# Editing a minibinder against a GNAT family acetyltransferase

The target was an acetyltransferase (GNAT) family protein from Lachnospiraceae.

Target sequence: MRVVLKPVERDDITDKVMARFEQPQTTYYFITNGDEEVGVIRIVDKKDGSRKRISPIWVMSEYRNKGYARQAILEAERVYGANDWCLETILQEKGNLHLYESLGYHQTGRIDKINDRMDIVYYEKD

Starting binder sequence: EEVEIDKKELKYFLDWVKDYFGDEENDELEELLDFVEEELDEDITRKDIMLYFALLAQYTYEYII

Predicted structure:
């Protein structure tokens, strides 16, 4: 497995949604393994001293639980630097929490209740 | 085909977003939901579907890995 983050190009995007992809300080990447796109990761890097942010990471169903998300995050850290990251995720998605914690992320202690079924937890990596 | 399976998953996720976040007054999300639903009736590619998952996930904090 050799994961590479390939920036989403303008010809990958319809005109109707292009404004959502053309945000300052934001880059969408296809998560690739060889000739296959297996998912998407979005990285926000404001370059102003604030933490870099992953929001979101999505792996297509046939590629899940094969280490692609882990490798995508590690590759993002190689490209952007290993320090000063953040993300938010759903507390009830326990497998995701384990992944982030295994990569050195820790909960900040902030938890936002969205509804009776869902809480948002906040993670940081120093 | 692969794309038809992916479209079903996108439809399921779209319905999930409406169920969990549909009562929020968020015009940007509502516009995105309408757009993605229209796209499901079109000849969209696997890359399109991946991007639409990512756009929706941006609003819902739902990460599937």
């Amino acid at each position: 497995m050799r994961v590479v983050l390939k920036p989403v190009e303008r010809d990958d995007i319809t005109d109707k949604v292009m404004a959502r992809f053309e945000q300052p300080q934001t880059t969408y990447y296809f998560i690739t393994n060889g000739d296959e796109e297996v998912g998407v990761i979005r990285i926000v890097d404001k370059k102003d001293g604030s933490r870099k942010r992953i929001s979101p990471i999505w792996v297509m169903s046939e590629y899940r639980n094969k280490g692609y998300a882990r490798q995508a995050i590690l590759e993002a850290e190689r490209v952007y630097g290993a320090n000063d990251w953040c993300l938010e995720t759903i507390l009830q998605e326990k497998g995701n929490l384990h992944l982030y914690e295994s990569l050195g992320y820790h909960q900040t202690g902030r938890i936002d209740k969205i509804n009776d079924r869902m809480d948002i937890v906040y993670y940081e990596k120093d | 085909e692969e794309v038809e399976i992916d479209k079903k998953e996108l439809k399921y996720f779209l319905d999930w977003v409406k169920d969990y976040f549909g009562d929020e007054e968020n015009d940007e999300l509502e516009e995105l939901l309408d757009f993605v639903e229209e796209e499901l009736d079109e000849d969209i590619t696997r890359k399109d579907i991946m991007l639409y998952f990512a756009l929706l996930a941006q609003y819902t904090y739902e990460y599937i890995i």

All structures and binding effects described here were computed, not measured.

## Mutant 1

The binder received K47E, T60V and E62Q. K47 had formed salt bridges with target D12 and E37, T60 had grazed target I90 and M118, and E62 had contacted target I90 and E93. The mutant's predicted affinity decreased sharply. The binder shifted, and its E47 faced target E37, suggesting that repulsion contributed. The starting sequence remained the working design.

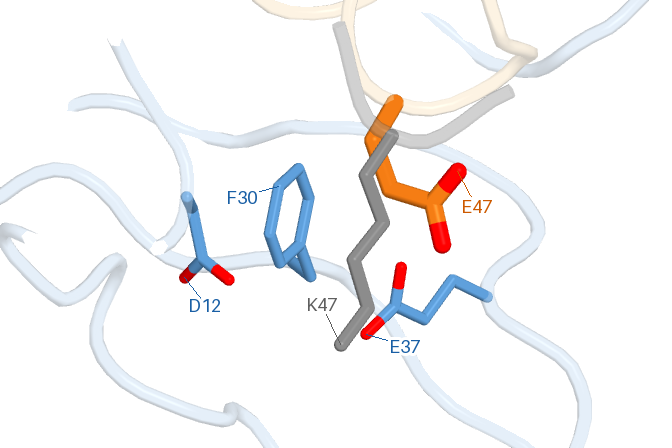
K47E, with the old side chain gray, the new one orange and target D12, F30 and E37 blue. Dashes in these pictures mark polar contacts in a single prediction; the text counts only contacts that most of the models share.

## Mutant 2

E2I, E38R and R46N removed a charge near target E62 and salt bridges to target K16 and E62, respectively. Due to these edits, the modelled interaction was severely undermined. The binder moved, and its R38 found no stable partner. The lost charge pairs probably outweighed I2's new packing against target E62.

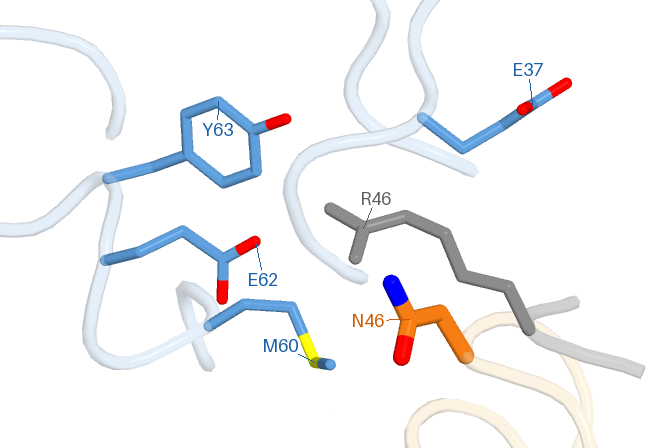
R46N with target E37, M60 and E62.

## Mutant 3

F53L altered a contact with target W58 and M60, while Y63N and I65V altered tail residues lying against target I57 and N96. The prediction was that binding stayed flat. L53 kept its partners, but N63 and V65 lost theirs as the binder repositioned. New bonds from binder E9 to target W58 and S61 may have compensated. The edits were not kept.

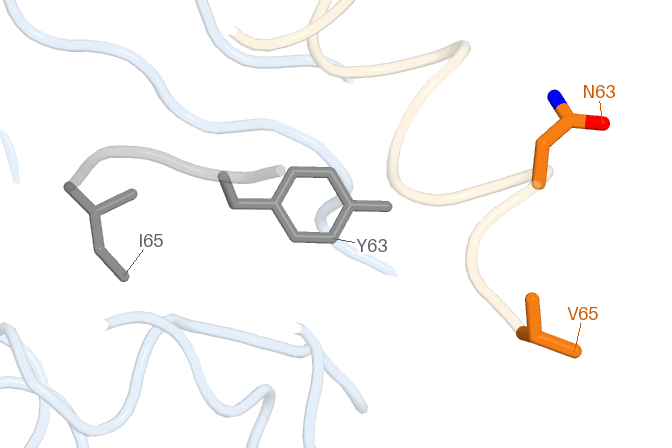
I65V and Y63N, with the old binder superimposed on the new pose.

## Mutant 4

F53L and I65V recurred with K11R, at a site without stable contacts, and D19K, at a salt bridge to target R117. In the model, this mutant looked like a better binder than the working design, and replaced it. Binder E9 gained bonds to target W58 and S61. The edited residues' own contacts did not explain the improvement: V65 held only loosely, and K19 faced a like charge.

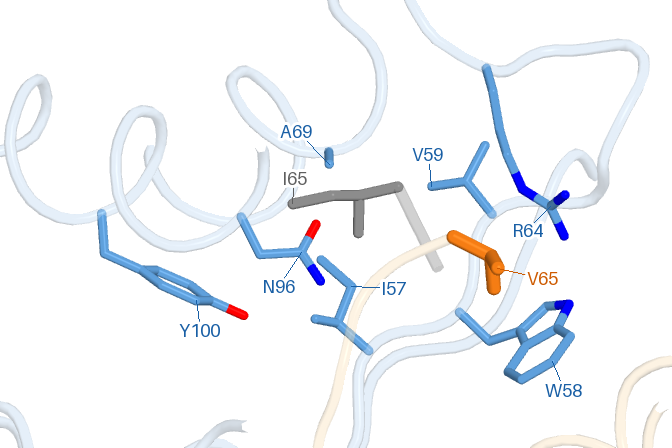
I65V with target V59, R64, A69 and N96.

## Mutant 5

Y20E changed a contact with target R117 and M118, F35E one with target K16 and V17, and L51M one with the hydrophobic patch around target F30. Predicted affinity was maintained. E20 and E35 paired with target R117 and R20, and M51 reached across the patch. These gains may only have offset lost aromatic packing, and the working design stood.

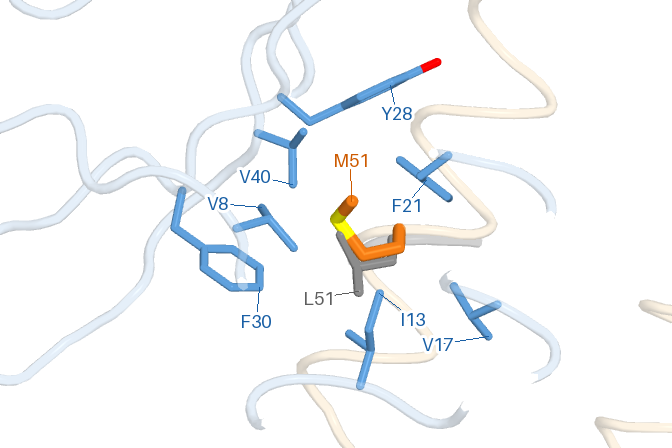
L51M with target V8, F21, Y28 and F30.

## Mutant 6

Y20E returned with Y61K and E62V. Y61 had rested on target I120, and E62 had brushed target I90. The computed interaction was undisturbed by these edits, which were not retained. E20 and K61 formed salt bridges with target R117 and E88, and V62 packed against target I90. The cost of stripping water from the new charges may have cancelled the benefit.

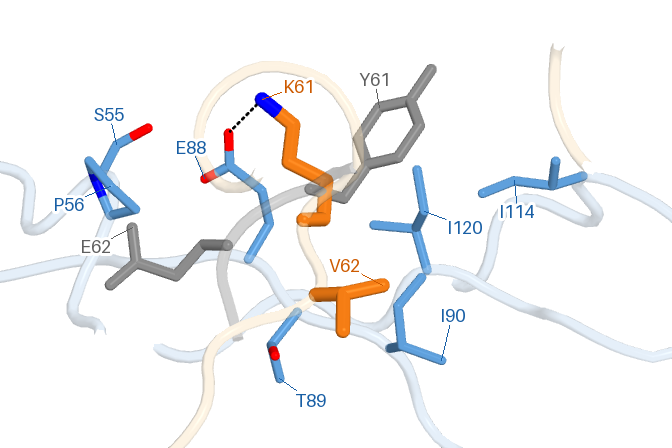
Y61K and E62V with target E88, I90 and I120.

## Mutant 7

F35E was paired with I64K. F35 had lain against target K16 and V17, while I64 had only skimmed target I57 and V59. The prediction was that binding went up, and both edits entered the working design. Binder E35 paired with target R20, and binder E38 and E39 with target K16. K64 made backbone hydrogen bonds with target I57 and V59. Charge matching and a better-seated tail may both have helped.

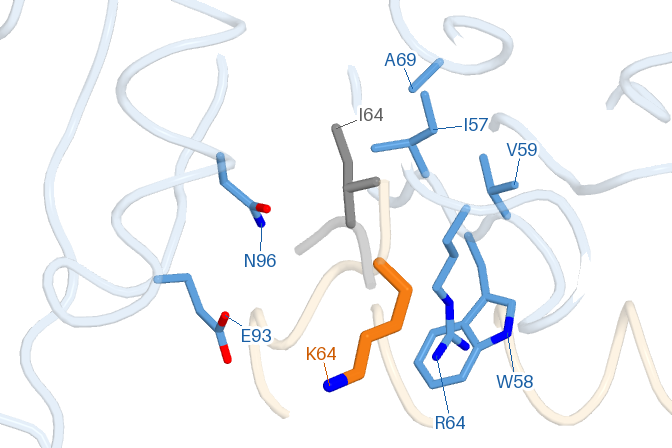
I64K with target I57, W58, V59 and R64.

## Mutant 8

R46Q and Y61L replaced an arginine bonded to the backbone of target E37 and a ring lying on target E88, T89, I90 and I120. As modelled, this mutant looked neither better nor worse than the working design, which was kept. Q46 lost the bond and L61 preserved most of the packing, suggesting that neither original side chain was essential.

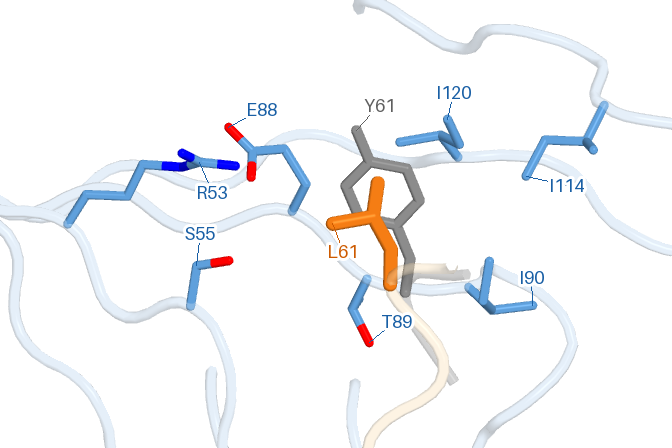
Y61L with target E88, I90 and I120.

## Mutant 9

The edits were E1M, D6M and L55F. E1 had lacked a stable partner, D6 had touched target M60, and L55 had touched target R20 and F21. Predicted affinity increased, and this mutant became the working design. Both methionines lay against target M60, while F55 met target V17, R20 and Y28. Added nonpolar packing was a likely cause, although no edit was isolated.

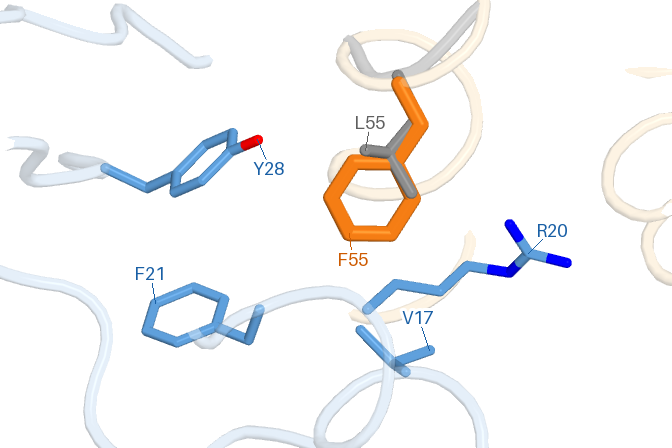
L55F with target V17, R20, F21 and Y28.

## Mutant 10

L51R and F55Y changed residues against target V17 and Y28, and K64Y changed one against target W58 and R64. Due to these edits, the predicted interaction was greatly weakened. The binder could not be placed reliably, so its contacts were unknown. Burying arginine's charge in the hydrophobic patch was a plausible cause.

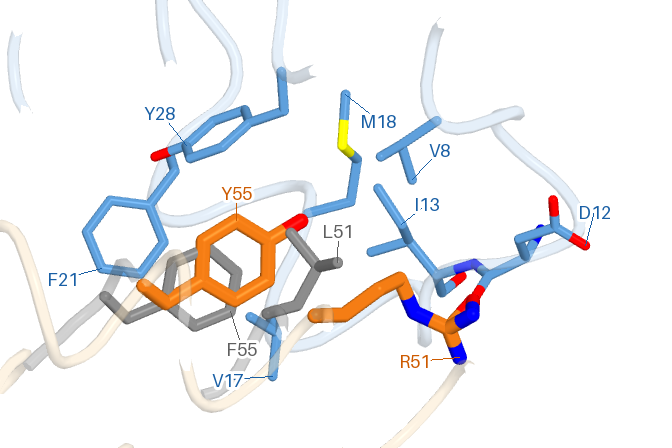
L51R and F55Y with target V8, V17, F21 and Y28.

## Mutant 11

Y52M, E62F and Y63H altered contacts with target V17, E93 and the S55–I57 strand, respectively. Predicted binding was far down. M52 moved to target F21 and F62 to target I90. H63 bonded to target Y100 but lost target S55 and I57, so a looser hold on the strand may have contributed.

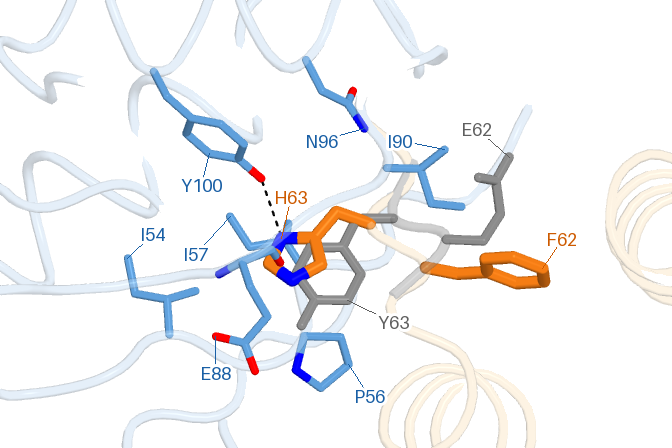
Y63H and E62F with target P56, I90, N96 and Y100.

## Mutant 12

E28M, E35P and K64H came next. E28 had grazed target R20, E35 had formed a salt bridge with it, and K64 had bonded to target I57 and V59. The modelled mutant looked like a much worse binder than the working design. H64 preserved the backbone bonds, but M28 and P35 made no lasting contact. Proline removed a charge pair and probably disturbed the binder's second helix.

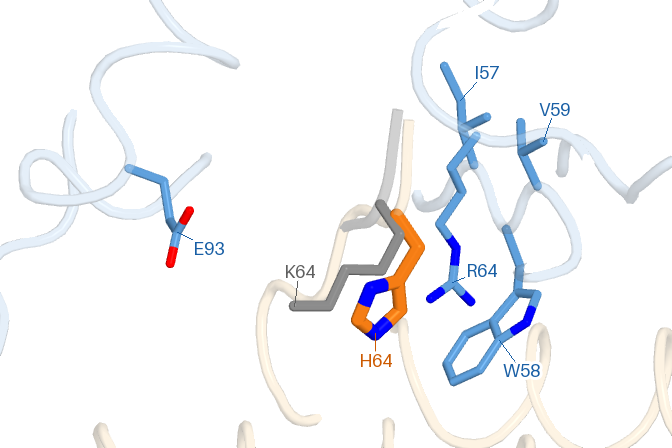
K64H with target I57, W58, V59 and R64.

## Mutant 13

L32Y changed a contact with target R20, and Y63A removed a ring from target S55–I57. Computed affinity decreased steeply. Y32 added a hydrogen bond to target R20, whereas A63 lost target S55 and P56. The missing ring seemed the likelier cause, although its loss had been tolerated in the repositioned mutant 3.

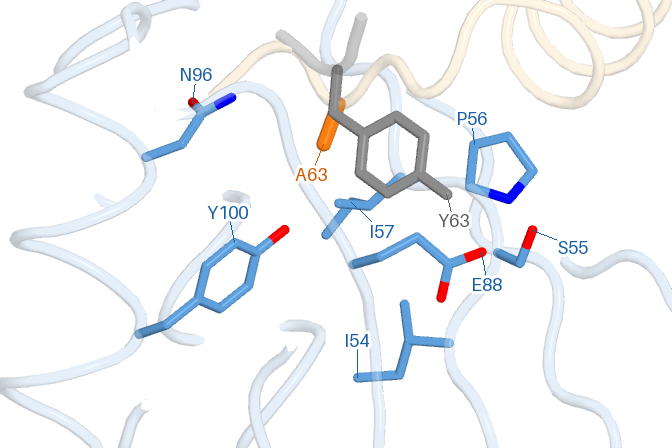
Y63A with target S55, P56, I57 and N96.

## Mutant 14

E35Y, D48F, Y63L and V65E replaced residues bonded to target R20, T14, S55 and N65, respectively. Together, the edits severely undermined the modelled interaction. The binder shifted, leaving Y35, L63 and E65 without stable partners, while F48 lay against target I13 and V17. Besides the lost bonds, glutamate probably suited valine's former site by target A69 and L99 poorly.

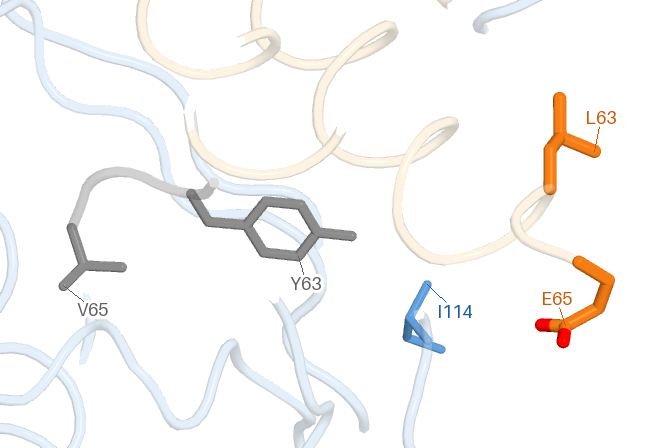
V65E and Y63L with target I114, the old binder superimposed on the new pose.

## Mutant 15

E35L and E62A removed a salt bridge to target R20 and a contact with target E93. The prediction put binding sharply down. L35 only brushed target R20, A62 only brushed target I57 and W58, and binder E39 lost its pairing with target K16. Because mutant 6 had tolerated valine at binder position 62, the lost salt bridges seemed the likelier explanation.

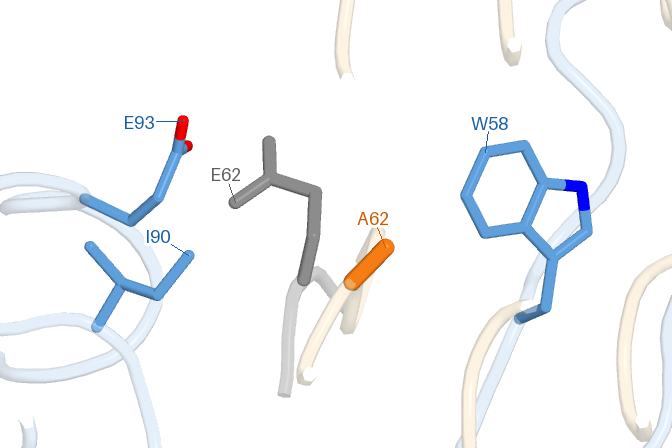
E62A with target W58, I90 and E93.

## Mutant 16

D48L and F55E replaced a hydrogen-bond partner of target T14 and a ring against target V17, R20 and Y28. In the prediction, this mutant looked like a far worse binder than the working design. L48 touched only target I13, and E55 bonded to target Y28 but lost target V17. Losing polar bonds at one site and hydrophobic packing at the other probably both mattered.

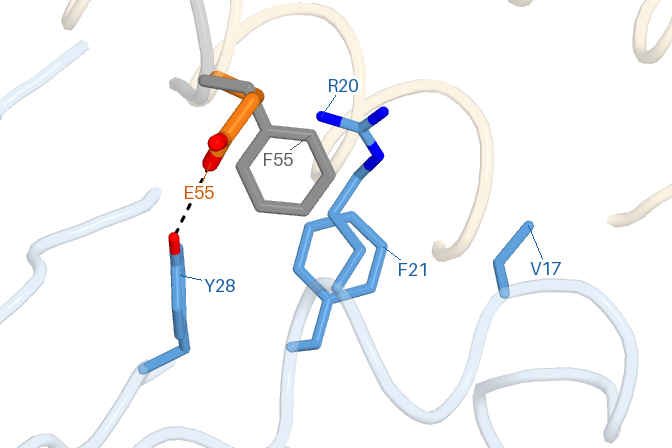
F55E with target V17, R20, F21 and Y28.

## Final design and target preferences

Mutant 9 was the best design and was predicted to bind far better than the start. It carried E1M, D6M, K11R, D19K, F35E, F53L, L55F, I64K and I65V.

Final sequence: MEVEIMKKELRYFLDWVKKYFGDEENDELEELLDEVEEELDEDITRKDIMLYLAFLAQYTYEYKV

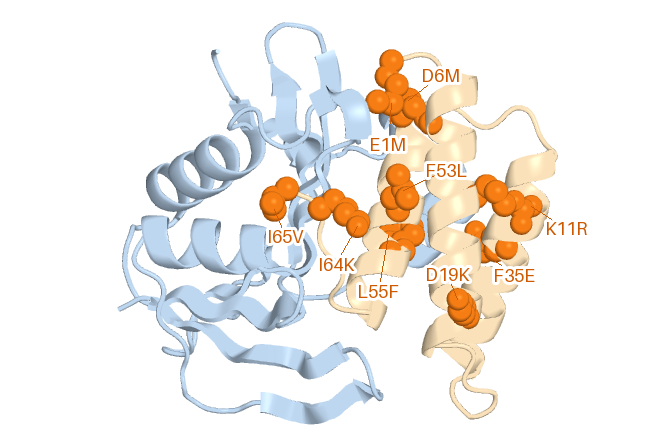
The final complex, with the target pale blue, the binder pale orange and side chains that differ from the start as orange spheres.

Because edits always came in groups, preferences at single positions remained inferences. The predictions favored a nonpolar face on the binder's third helix, with M50, L51 and F55 covering the patch around target V17, Y28 and F30, and L53, M1 and M6 meeting target M60. Around this core they favored complementary polar residues: binder K47 against target D12 and E37, D48 against target T14, and glutamates at 35, 38 and 39 against target K16 and R20. In the binder's tail they favored tyrosine at 63, lysine at 64 with its backbone bonded to the target strand, and a small hydrophobic residue at 65, while position 61 accepted varied side chains.

The predictions disfavored designs that put charge at binder position 51, 55 or 65, reversed it at 47, made 48 hydrophobic, or exchanged E35 for proline, leucine or tyrosine. Most designs lacking binder Y63 were also predicted to bind much more weakly.